# Mutational analysis of an antibody Fv against a MerR family regulator

The target was a bacterial MerR family transcriptional regulator.

Target sequence: MANTHKGKPLFMISVVSEMLDIHPQTLRLYEREGLIVPSRTEGNTRLYSEEDIERLRTILSLTRDLGVNLAGVEVILSMRDKMEQMQRVMMEMMNYIQSHMAREAENAKTNSGSSLVRASKGDLVKAED

Starting Fv, numbered sequentially along each chain: VH: EVQLVQSGAEVKKPGESLKISCKGSGYTFTDHDIGWVRQMPGKGLEWMGIIDPGLGLIRYSPSFQGQVTISADKSITTAYLQWSSLKASDTAMYYCARNAGRILFAYWGQGTLVTVSS VL: DIVMTQTPLSSPVTLGQPASISCRSSQSLLTSDGETYLSWLQQRPGQPPRLLIYDVSKRVSGVPDRFSGSGAGTDFTLKISRVEAEDVGVYYCMQAREETITFGGGTKVEIK

Structure prediction before any mutation:
């Protein structure tokens, strides 16, 4: 049965075991090996987030479907973690650029007597995607 | 259908090495853990260890840690149990067993009788 | 490790009569996650073990409904409502609470 934390569902080990068709001992082994780190209740019950389940699906896809061994899984997950971090940094940089361009477009409107065409189109940041 | 076919009976002398096999068929080998269970003559069952052949993760029973080596070869869908130096006390029937998802040891091999004597 | 103690060691039973096998663990098999991983195996003479019951009371597909499991905590029971000739063999409980797997010592069911 799923629990909720900050509006996101959380899942008990028995539910995750059924969803992924793996034994709870295997899930506990994955935790011990550092492949997954579920949160815990005050009573020490494991709770898996949607992000945890997606990480588990990735592990299973790499092992079951692609034949990747443990060392390869660890490398791939580390690379994914680093790529996600870089993506967050890029998104923060894009947000910063957009806010500065919005301020510059606003400033150009206040000075519009001299440069309307420039302010409306200019060298705006390329579309993200 | 799911099948676990074990290698044939072995007669060995103390100090010899041995590697017995358990070939899985009828399923995707890397999807399910395989364990090894010992049964000494006239005795009960003893869990020796279990392997996740997808990740290569192995758990040993404390009684068997350092006594045997469990391994698997994904390319030929085969799990192994290995001794570097057999003892007479290793005389036993050895079974492999596979999980069925969250059901522990749902499928069993036919067993491999290992006899270690001078 | 968790020690599993089975009683009786031997259970001679008249054909068609019930049999009851007890399994006691040295500590509670209830996990912090609310699960109990207790199974029952049957080993007929000359055959490998066969899984009958998992998660205390759930029968494996193809296991007759005369087999039932019950229990909680440290005390578990396998019952055979009407023993048939094919039920002769040794029955083992098996626990998988944490990282280890341990078996009971076995109970021999035989027709008297």
């Amino acid at each position: 049965m799923a629990n909720t934390h900050k509006g996101k569902p959380l899942f008990m080990i028995s539910v995750v075991s059924e969803m992924l068709d793996i034994h709870p001992q295997t899930l506990r082994l994955y935790e011990r090996e550092g492949l997954i780190v579920p949160s815990r209740t005050e009573g020490n019950t494991r709770l898996y987030s949607e992000e945890d389940i997606e990480r588990l699906r990735t592990i299973l896809s790499l092992t079951r479907d692609l034949g990747v061994n443990l060392a390869g899984v660890e490398v791939i997950l580390s690379m994914r973690d680093k790529m996600e971090q870089m993506q967050r940094v890029m998104m923060e940089m894009m947000n910063y650029i957009q806010s500065h361009m919005a301020r510059e477009a606003e400033n150009a409107k206040t000075n519009s007597g001299s440069s309307l065409v420039r302010a409306s189109k200019g060298d705006l940041v390329k579309a993200e995607d | 259908e799911v099948q676990l076919v074990q290698s044939g009976a072995e007669v060995k002398k103390p100090g010899e090495s041995l590697k017995i096999s358990c070939k899985g068929s009828g399923y995707t080998f890397t999807d399910h853990d395989i364990g090894w269970v010992r049964q000494m003559p006239g005795k009960g069952l003893e869990w020796m260890g279990i392997i996740d052949p997808g990740l290569g993760l192995i758990r040993y029973s404390p009684s068997f840690q350092g006594q045997v080596t469990i391994s698997a070869d994904k390319s030929i869908t085969t799990a192994y149990l290995q001794w570097s130096s057999l003892k007479a006390s290793d005389t036993a029937m050895y079974y492999c067993a596979r999980n069925a998802g969250r059901i522990l040891f749902a499928y069993w091999g036919q067993g491999t009788l290992v006899t270690v004597s001078s | 490790d968790i020690v599993m103690t089975q009683t009786p060691l031997s259970s001679p039973v008249t054909l068609g009569q019930p049999a009851s096998i007890s399994c006691r663990s040295s500590q509670s098999l209830l996990t912090s996650d609310g699960e109990t991983y207790l199974s029952w195996l049957q080993q007929r003479p000359g055959q490998p073990p066969r899984l009958l019951i998992y998660d205390v009371s759930k029968r494996v597909s193809g296991v007759p409904d005369r087999f039932s499991g019950s229990g909680a905590g440290t005390d578990f029971t396998l019952k055979i409502s009407r023993v048939e000739a094919e039920d002769v063999g040794v029955y083992y409980c098996m626990q998988a609470r944490e990282e280890t797997i341990t078996f009971g010592g076995g109970t021999k069911v035989e027709i008297k």

All structures and changes in binding were predicted computationally; none was measured.

## The helix-facing CDR-H2 and the light-chain loops

The mutant combining heavy-chain L57I with light-chain S32D/Y37R lost predicted affinity relative to the starting design, the initial reference. Heavy-chain L57 had packed against target L29, Y30, E33 and L70, while light-chain S32 hydrogen-bonded through its backbone to target T45 and light-chain Y37 rested on target P24. The mutant could not be placed reliably, and no single mutation could be blamed.

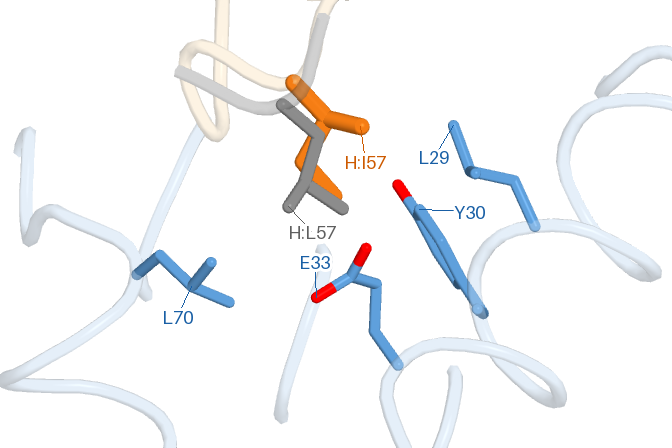
Heavy-chain L57I (old side chain gray, new orange) beside target L29, Y30, E33 and L70 (blue). Only one of the repeated predictions is pictured each time, with dashes for its possible hydrogen bonds; only those that persist from model to model count as bonds in the text.

Predicted binding after heavy-chain G101H and light-chain D33L/E98H was worse than that of the reference. Heavy-chain G101 had grazed target D21 to H23, light-chain D33 had formed a salt bridge with target R28, and the light-chain E98 backbone had bonded to target Q25. Leucine cannot form that bridge, one possible cause, but the new pose was uncertain.

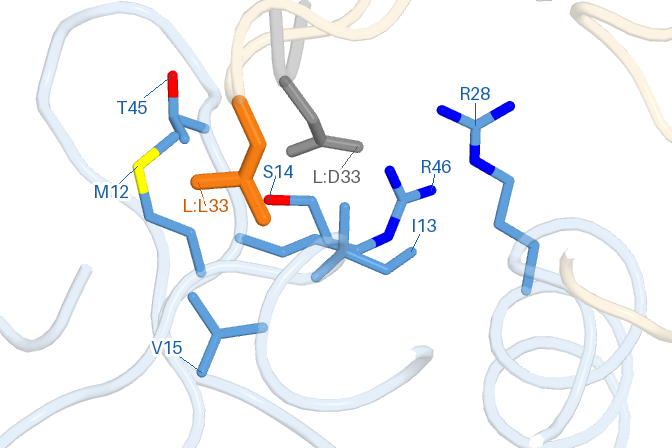
Light-chain D33L, overlaid on the reference pose near target I13 and R28.

Computationally, light-chain T31W bound unfavorably compared with the reference. The threonine had only brushed target R28. A bulky indole may not fit there, although no dependable structure confirmed this.

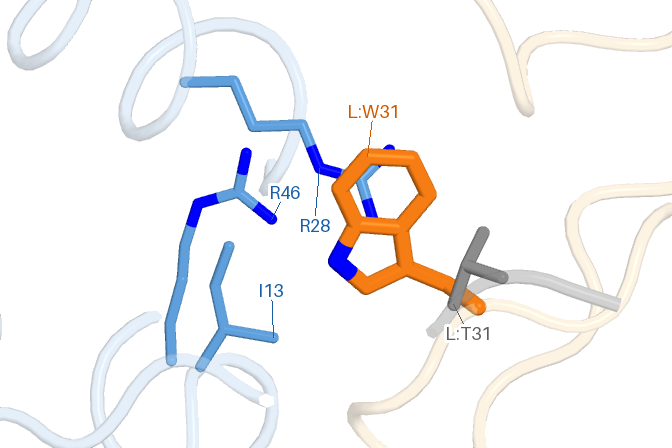
Light-chain T31W, overlaid on the reference pose near target I13, R28 and R46.

Light-chain R97M was predicted to bind about as well as the reference and was not retained. Both residues hydrogen-bonded to target R28 through the backbone, which probably explained the tolerance. Elsewhere, new contacts with target S14, D21 and I22 accompanied a lost bond to target T45.

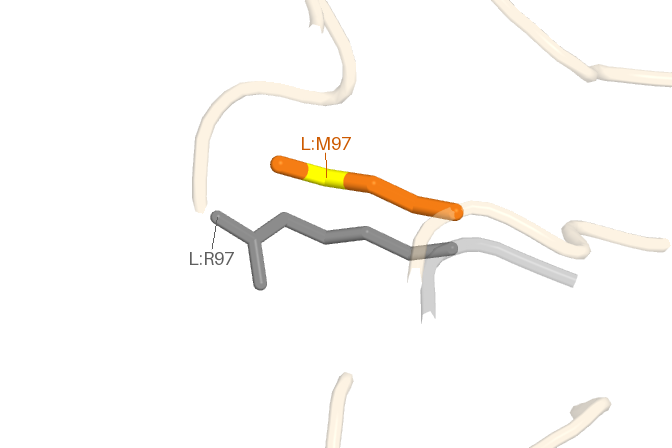
Light-chain R97M, with no target residue near enough to be drawn.

Overall, heavy-chain T30D/L57H/R59N bound more weakly in the model. The original residues had, respectively, bonded to the target R64 backbone, packed around target Y30 and bonded to target Q25. Polar histidine may suit that largely nonpolar patch poorly, but it was not tested alone and the pose was unresolved.

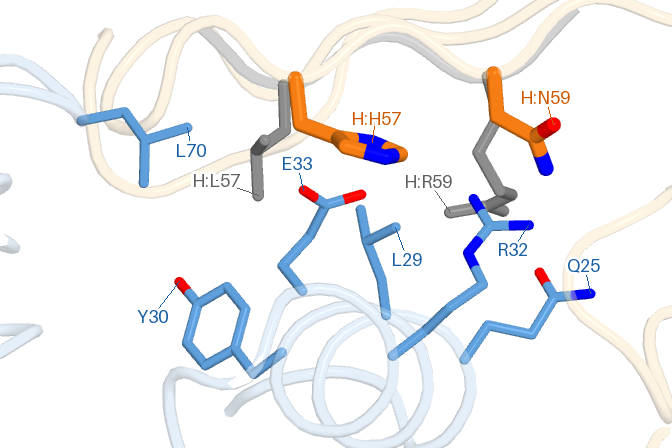
Heavy-chain L57H/R59N, overlaid on the reference pose near target Q25, L29 and Y30.

## CDR-H3 and the polar surface around target H23

Heavy-chain L104E gave a worse predicted binder. The leucine had packed against target H23, and the mutant had no reliable pose. Replacing a nonpolar contact with a carboxylate may have carried a desolvation cost.

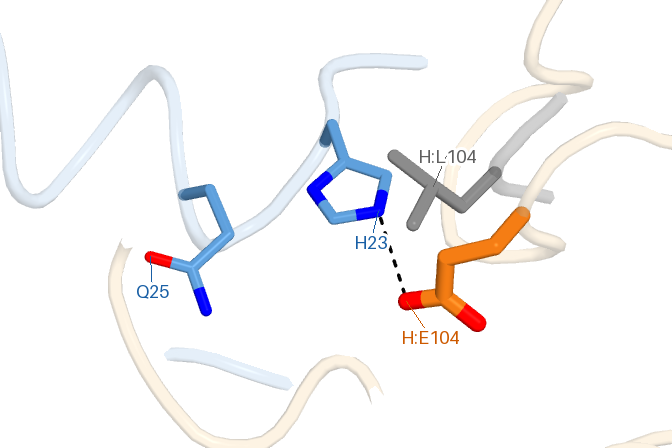
Heavy-chain L104E beside target H23 and Q25.

The light-chain A96H mutant lost predicted affinity. Alanine had made only marginal contact with target Q25. The site may lack room for a ring, though the complex was too uncertain to show a clash.

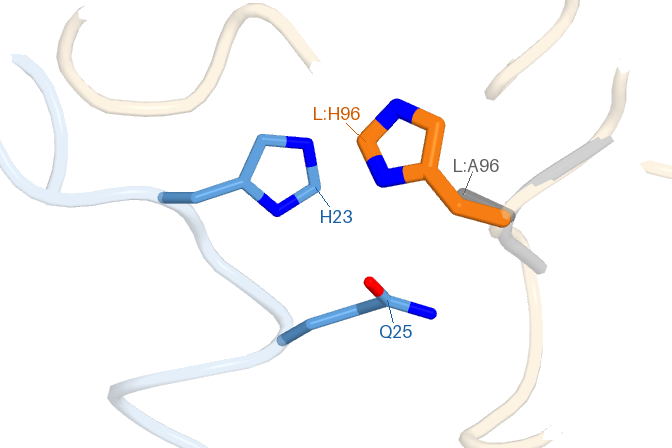
Light-chain A96H, overlaid on the reference pose near target H23 and Q25.

Modelled binding after heavy-chain N99S/R102G and light-chain S32G fell below that of the reference. Heavy-chain N99 had skimmed target H23, heavy-chain R102 had lain against target E18, and light-chain S32 had bonded to target T45. No clear pose emerged; losing the arginine or loosening two loops with glycine could have contributed.

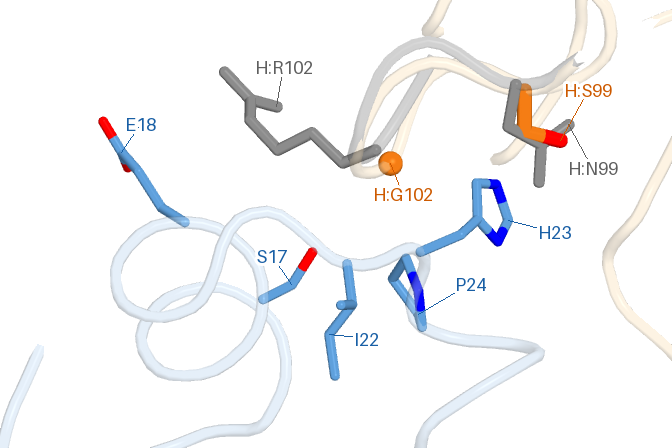
Heavy-chain N99S/R102G, overlaid on the reference pose near target E18 and H23.

Computationally, light-chain D33Y compared unfavorably with the reference. The aspartate had packed against target I13 and paired with target R28. Although the mutant's placement was uncertain, this result and the earlier leucine-containing mutant both suggested a preference for a small, acidic side chain.

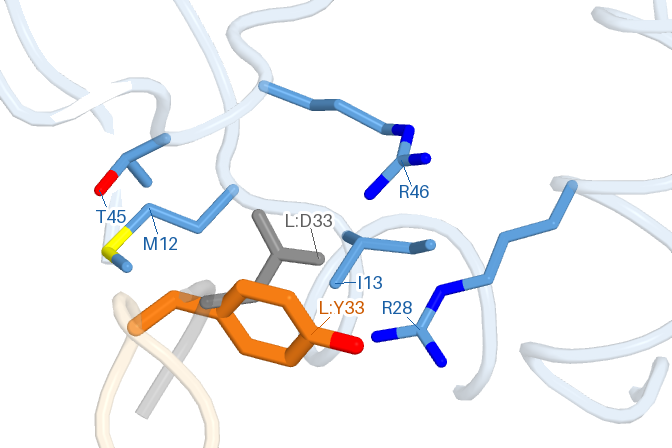
Light-chain D33Y, overlaid on the reference pose near target I13, R28 and R46.

Heavy-chain D33S/G54D with light-chain T31G was predicted to bind worse. Heavy-chain D33 had hydrogen-bonded to target T26, whereas heavy-chain G54 lightly touched target T63 and V68, and light-chain T31 brushed target R28. Without a trustworthy pose, the contacts did not establish a cause.

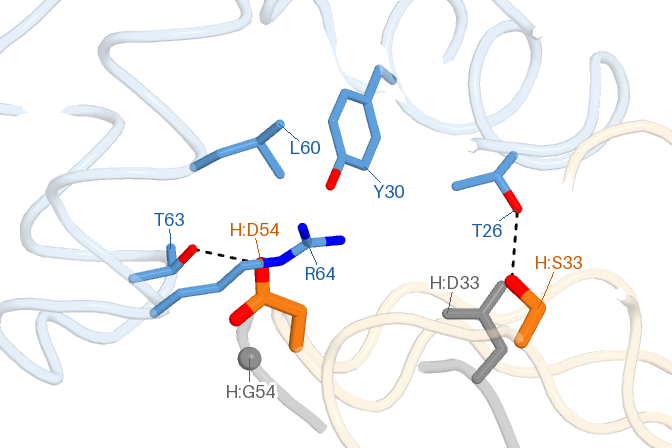
Heavy-chain D33S/G54D beside target T26, Y30 and T63.

Taken together, heavy-chain D33Y/D52Q and light-chain E99D weakened predicted binding. The two heavy-chain aspartates had bonded to target T26 and Y30, and light-chain E99 had formed a salt bridge with target R32. Carboxylates accept hydrogen bonds well from hydroxyl groups, so removing two may have been costly, but the new arrangement remained undetermined.

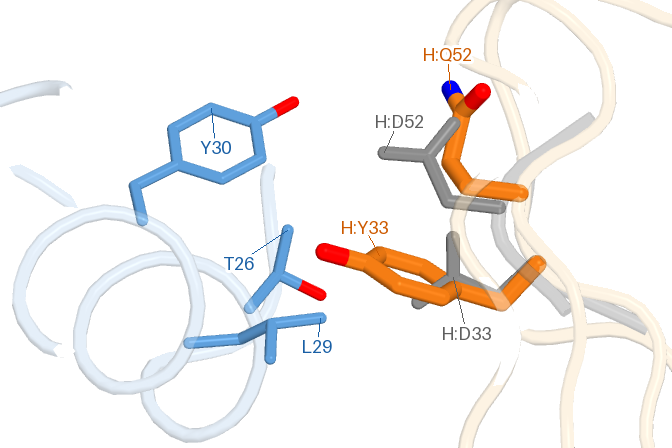
Heavy-chain D33Y/D52Q, overlaid on the reference pose near target T26, L29 and Y30.

## Heavy-chain contacts from target R64 to E18

Heavy-chain T30Q gave a better predicted binder and became the reference. Glutamine kept the hydrogen bond to the target R64 backbone and also packed against that residue, plausibly because of its longer reach. Light-chain D33 gained packing against target T45, while heavy-chain D31 lost its backbone bond to target R64.

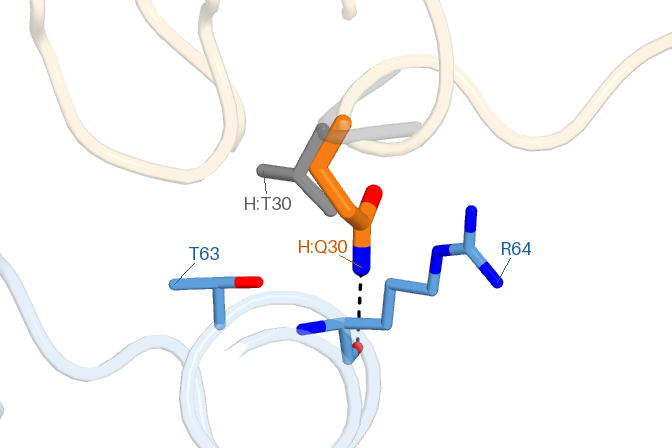
Heavy-chain T30Q beside target T63 and R64.

The heavy-chain I103R mutant suffered a large loss of predicted affinity. Either side chain only grazed target H23, so direct contacts did not explain the drop. Elsewhere, backbone bonds to target R28 and R64 appeared, but heavy-chain L55 lost its backbone bond to target L70 and light-chain D33 its packing against target T45.

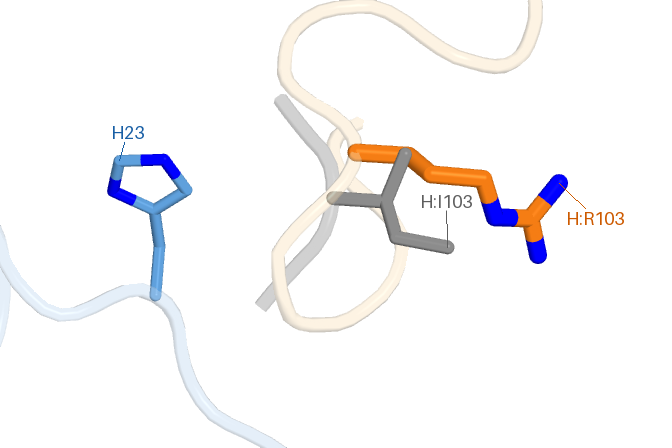
Heavy-chain I103R beside target H23.

Predicted binding after heavy-chain L55Y and light-chain D33Y/A96T was far worse than that of the reference. There, heavy-chain L55 nestled among target Y30, I59, T63, L70 and V73, light-chain D33 paired with target R28 and R46, and light-chain A96 made little contact. The mutant could not be positioned with confidence. Tyrosine may have overfilled the hydrophobic site, but light-chain D33Y had already been unfavorable alone.

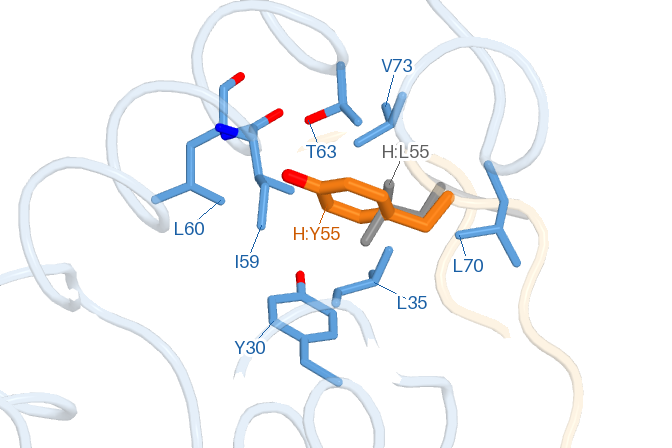
Heavy-chain L55Y, overlaid on the reference pose near target Y30, T63, L70 and V73.

In the model, heavy-chain A100G/R102K with light-chain E99D bound less favorably than the reference. Heavy-chain K102 exchanged the arginine's backbone bond to target H23 for one to target D21 and formed a salt bridge with target E18, while heavy-chain G100 made no stable contact. Light-chain D99 kept the bridge to target R32 but not the packing. Lost contacts with target L70 and N44 may have helped outweigh the gains.

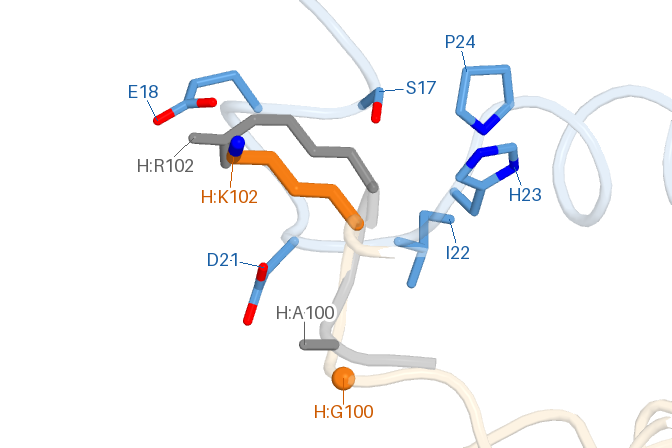
Heavy-chain A100G/R102K beside target E18, D21 and H23.

## Target Y30 and its flanking arginines

Heavy-chain D31N/D52E with light-chain R97K was predicted to bind better and became the reference. Heavy-chain N31 traded the salt bridge with target R64 for a backbone hydrogen bond, and the light-chain K97 backbone bonded to target R28. Heavy-chain E52 kept the bond to target Y30 and added packing, presumably through its extra methylene. Heavy-chain R59 gained packing against target Q25 and L29, although some contacts with target I59 and L70 disappeared. No mutation could be credited individually.

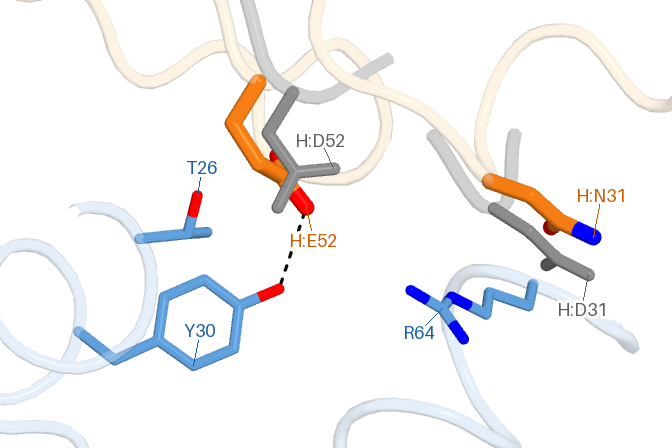
Heavy-chain D31N/D52E beside target T26, Y30 and R64.

All told, heavy-chain I58T with light-chain E35M/E99D strengthened predicted binding and was retained. Heavy-chain T58 just reached target L29, and light-chain M35 packed against target S14, which the glutamate had scarcely touched. Light-chain D99 gave up packing against target R32 but bridged both that residue and target R28. Heavy-chain R102 also gained a salt bridge with target E18, while light-chain K97 lost its bond to target R28. Because light-chain E99D had appeared in two unfavorable mutants, its own contribution remained unclear.

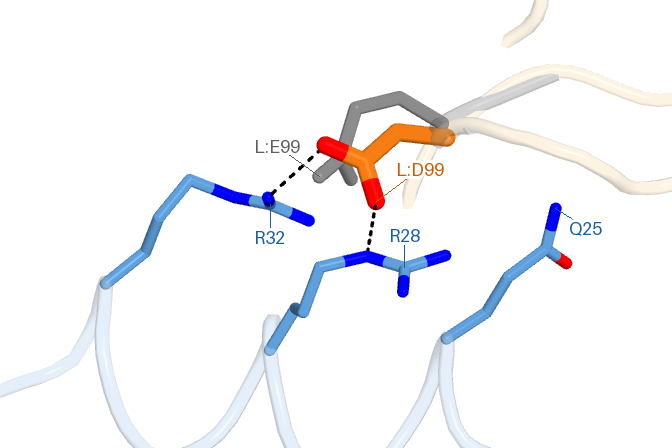
Light-chain E99D beside target Q25, R28 and R32.

## The assembled interface

The best design carried heavy-chain T30Q/D31N/D52E/I58T and light-chain E35M/R97K/E99D. It was predicted to bind far better than the starting Fv, with moderate confidence in the interface.

Final sequence: VH: EVQLVQSGAEVKKPGESLKISCKGSGYTFQNHDIGWVRQMPGKGLEWMGIIEPGLGLTRYSPSFQGQVTISADKSITTAYLQWSSLKASDTAMYYCARNAGRILFAYWGQGTLVTVSS VL: DIVMTQTPLSSPVTLGQPASISCRSSQSLLTSDGMTYLSWLQQRPGQPPRLLIYDVSKRVSGVPDRFSGSGAGTDFTLKISRVEAEDVGVYYCMQAKEDTITFGGGTKVEIK

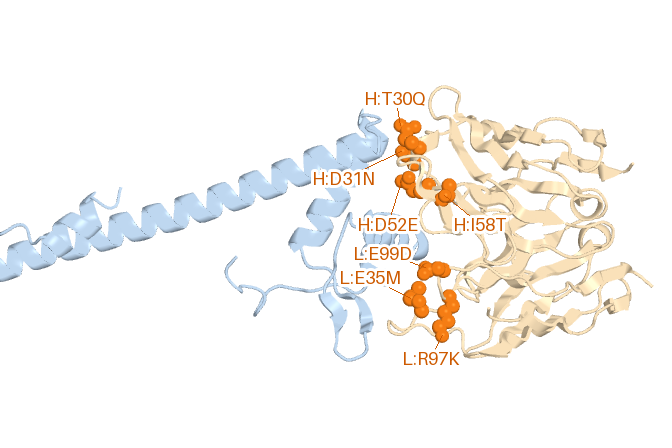
The final complex, with the target pale blue, the binder pale orange and mutated side chains as orange spheres.

The predictions favored a hydrophobic patch bordered by polar contacts. Heavy-chain L55 and L57 supplied aliphatic packing around target Y30, and carboxylates at heavy-chain positions 33 and 52 engaged target T26 and Y30. Glutamine at heavy-chain position 30, against target R64, was the only improvement isolated by a single mutation. Charge complementarity came from acids at light-chain position 99, facing target R28 and R32, and arginine at heavy-chain position 102, facing target E18. Aspartate remained preferred at light-chain position 33, although it ultimately contacted target M12 and S14 rather than an arginine. Light-chain position 97, whose contact ran through the backbone, tolerated change.

The predictions disfavored new charges at heavy-chain positions 103 and 104 and bulky rings at light-chain positions 31, 33 and 96. On the weaker evidence of combined mutations, they also argued against replacing either CDR-H2 leucine.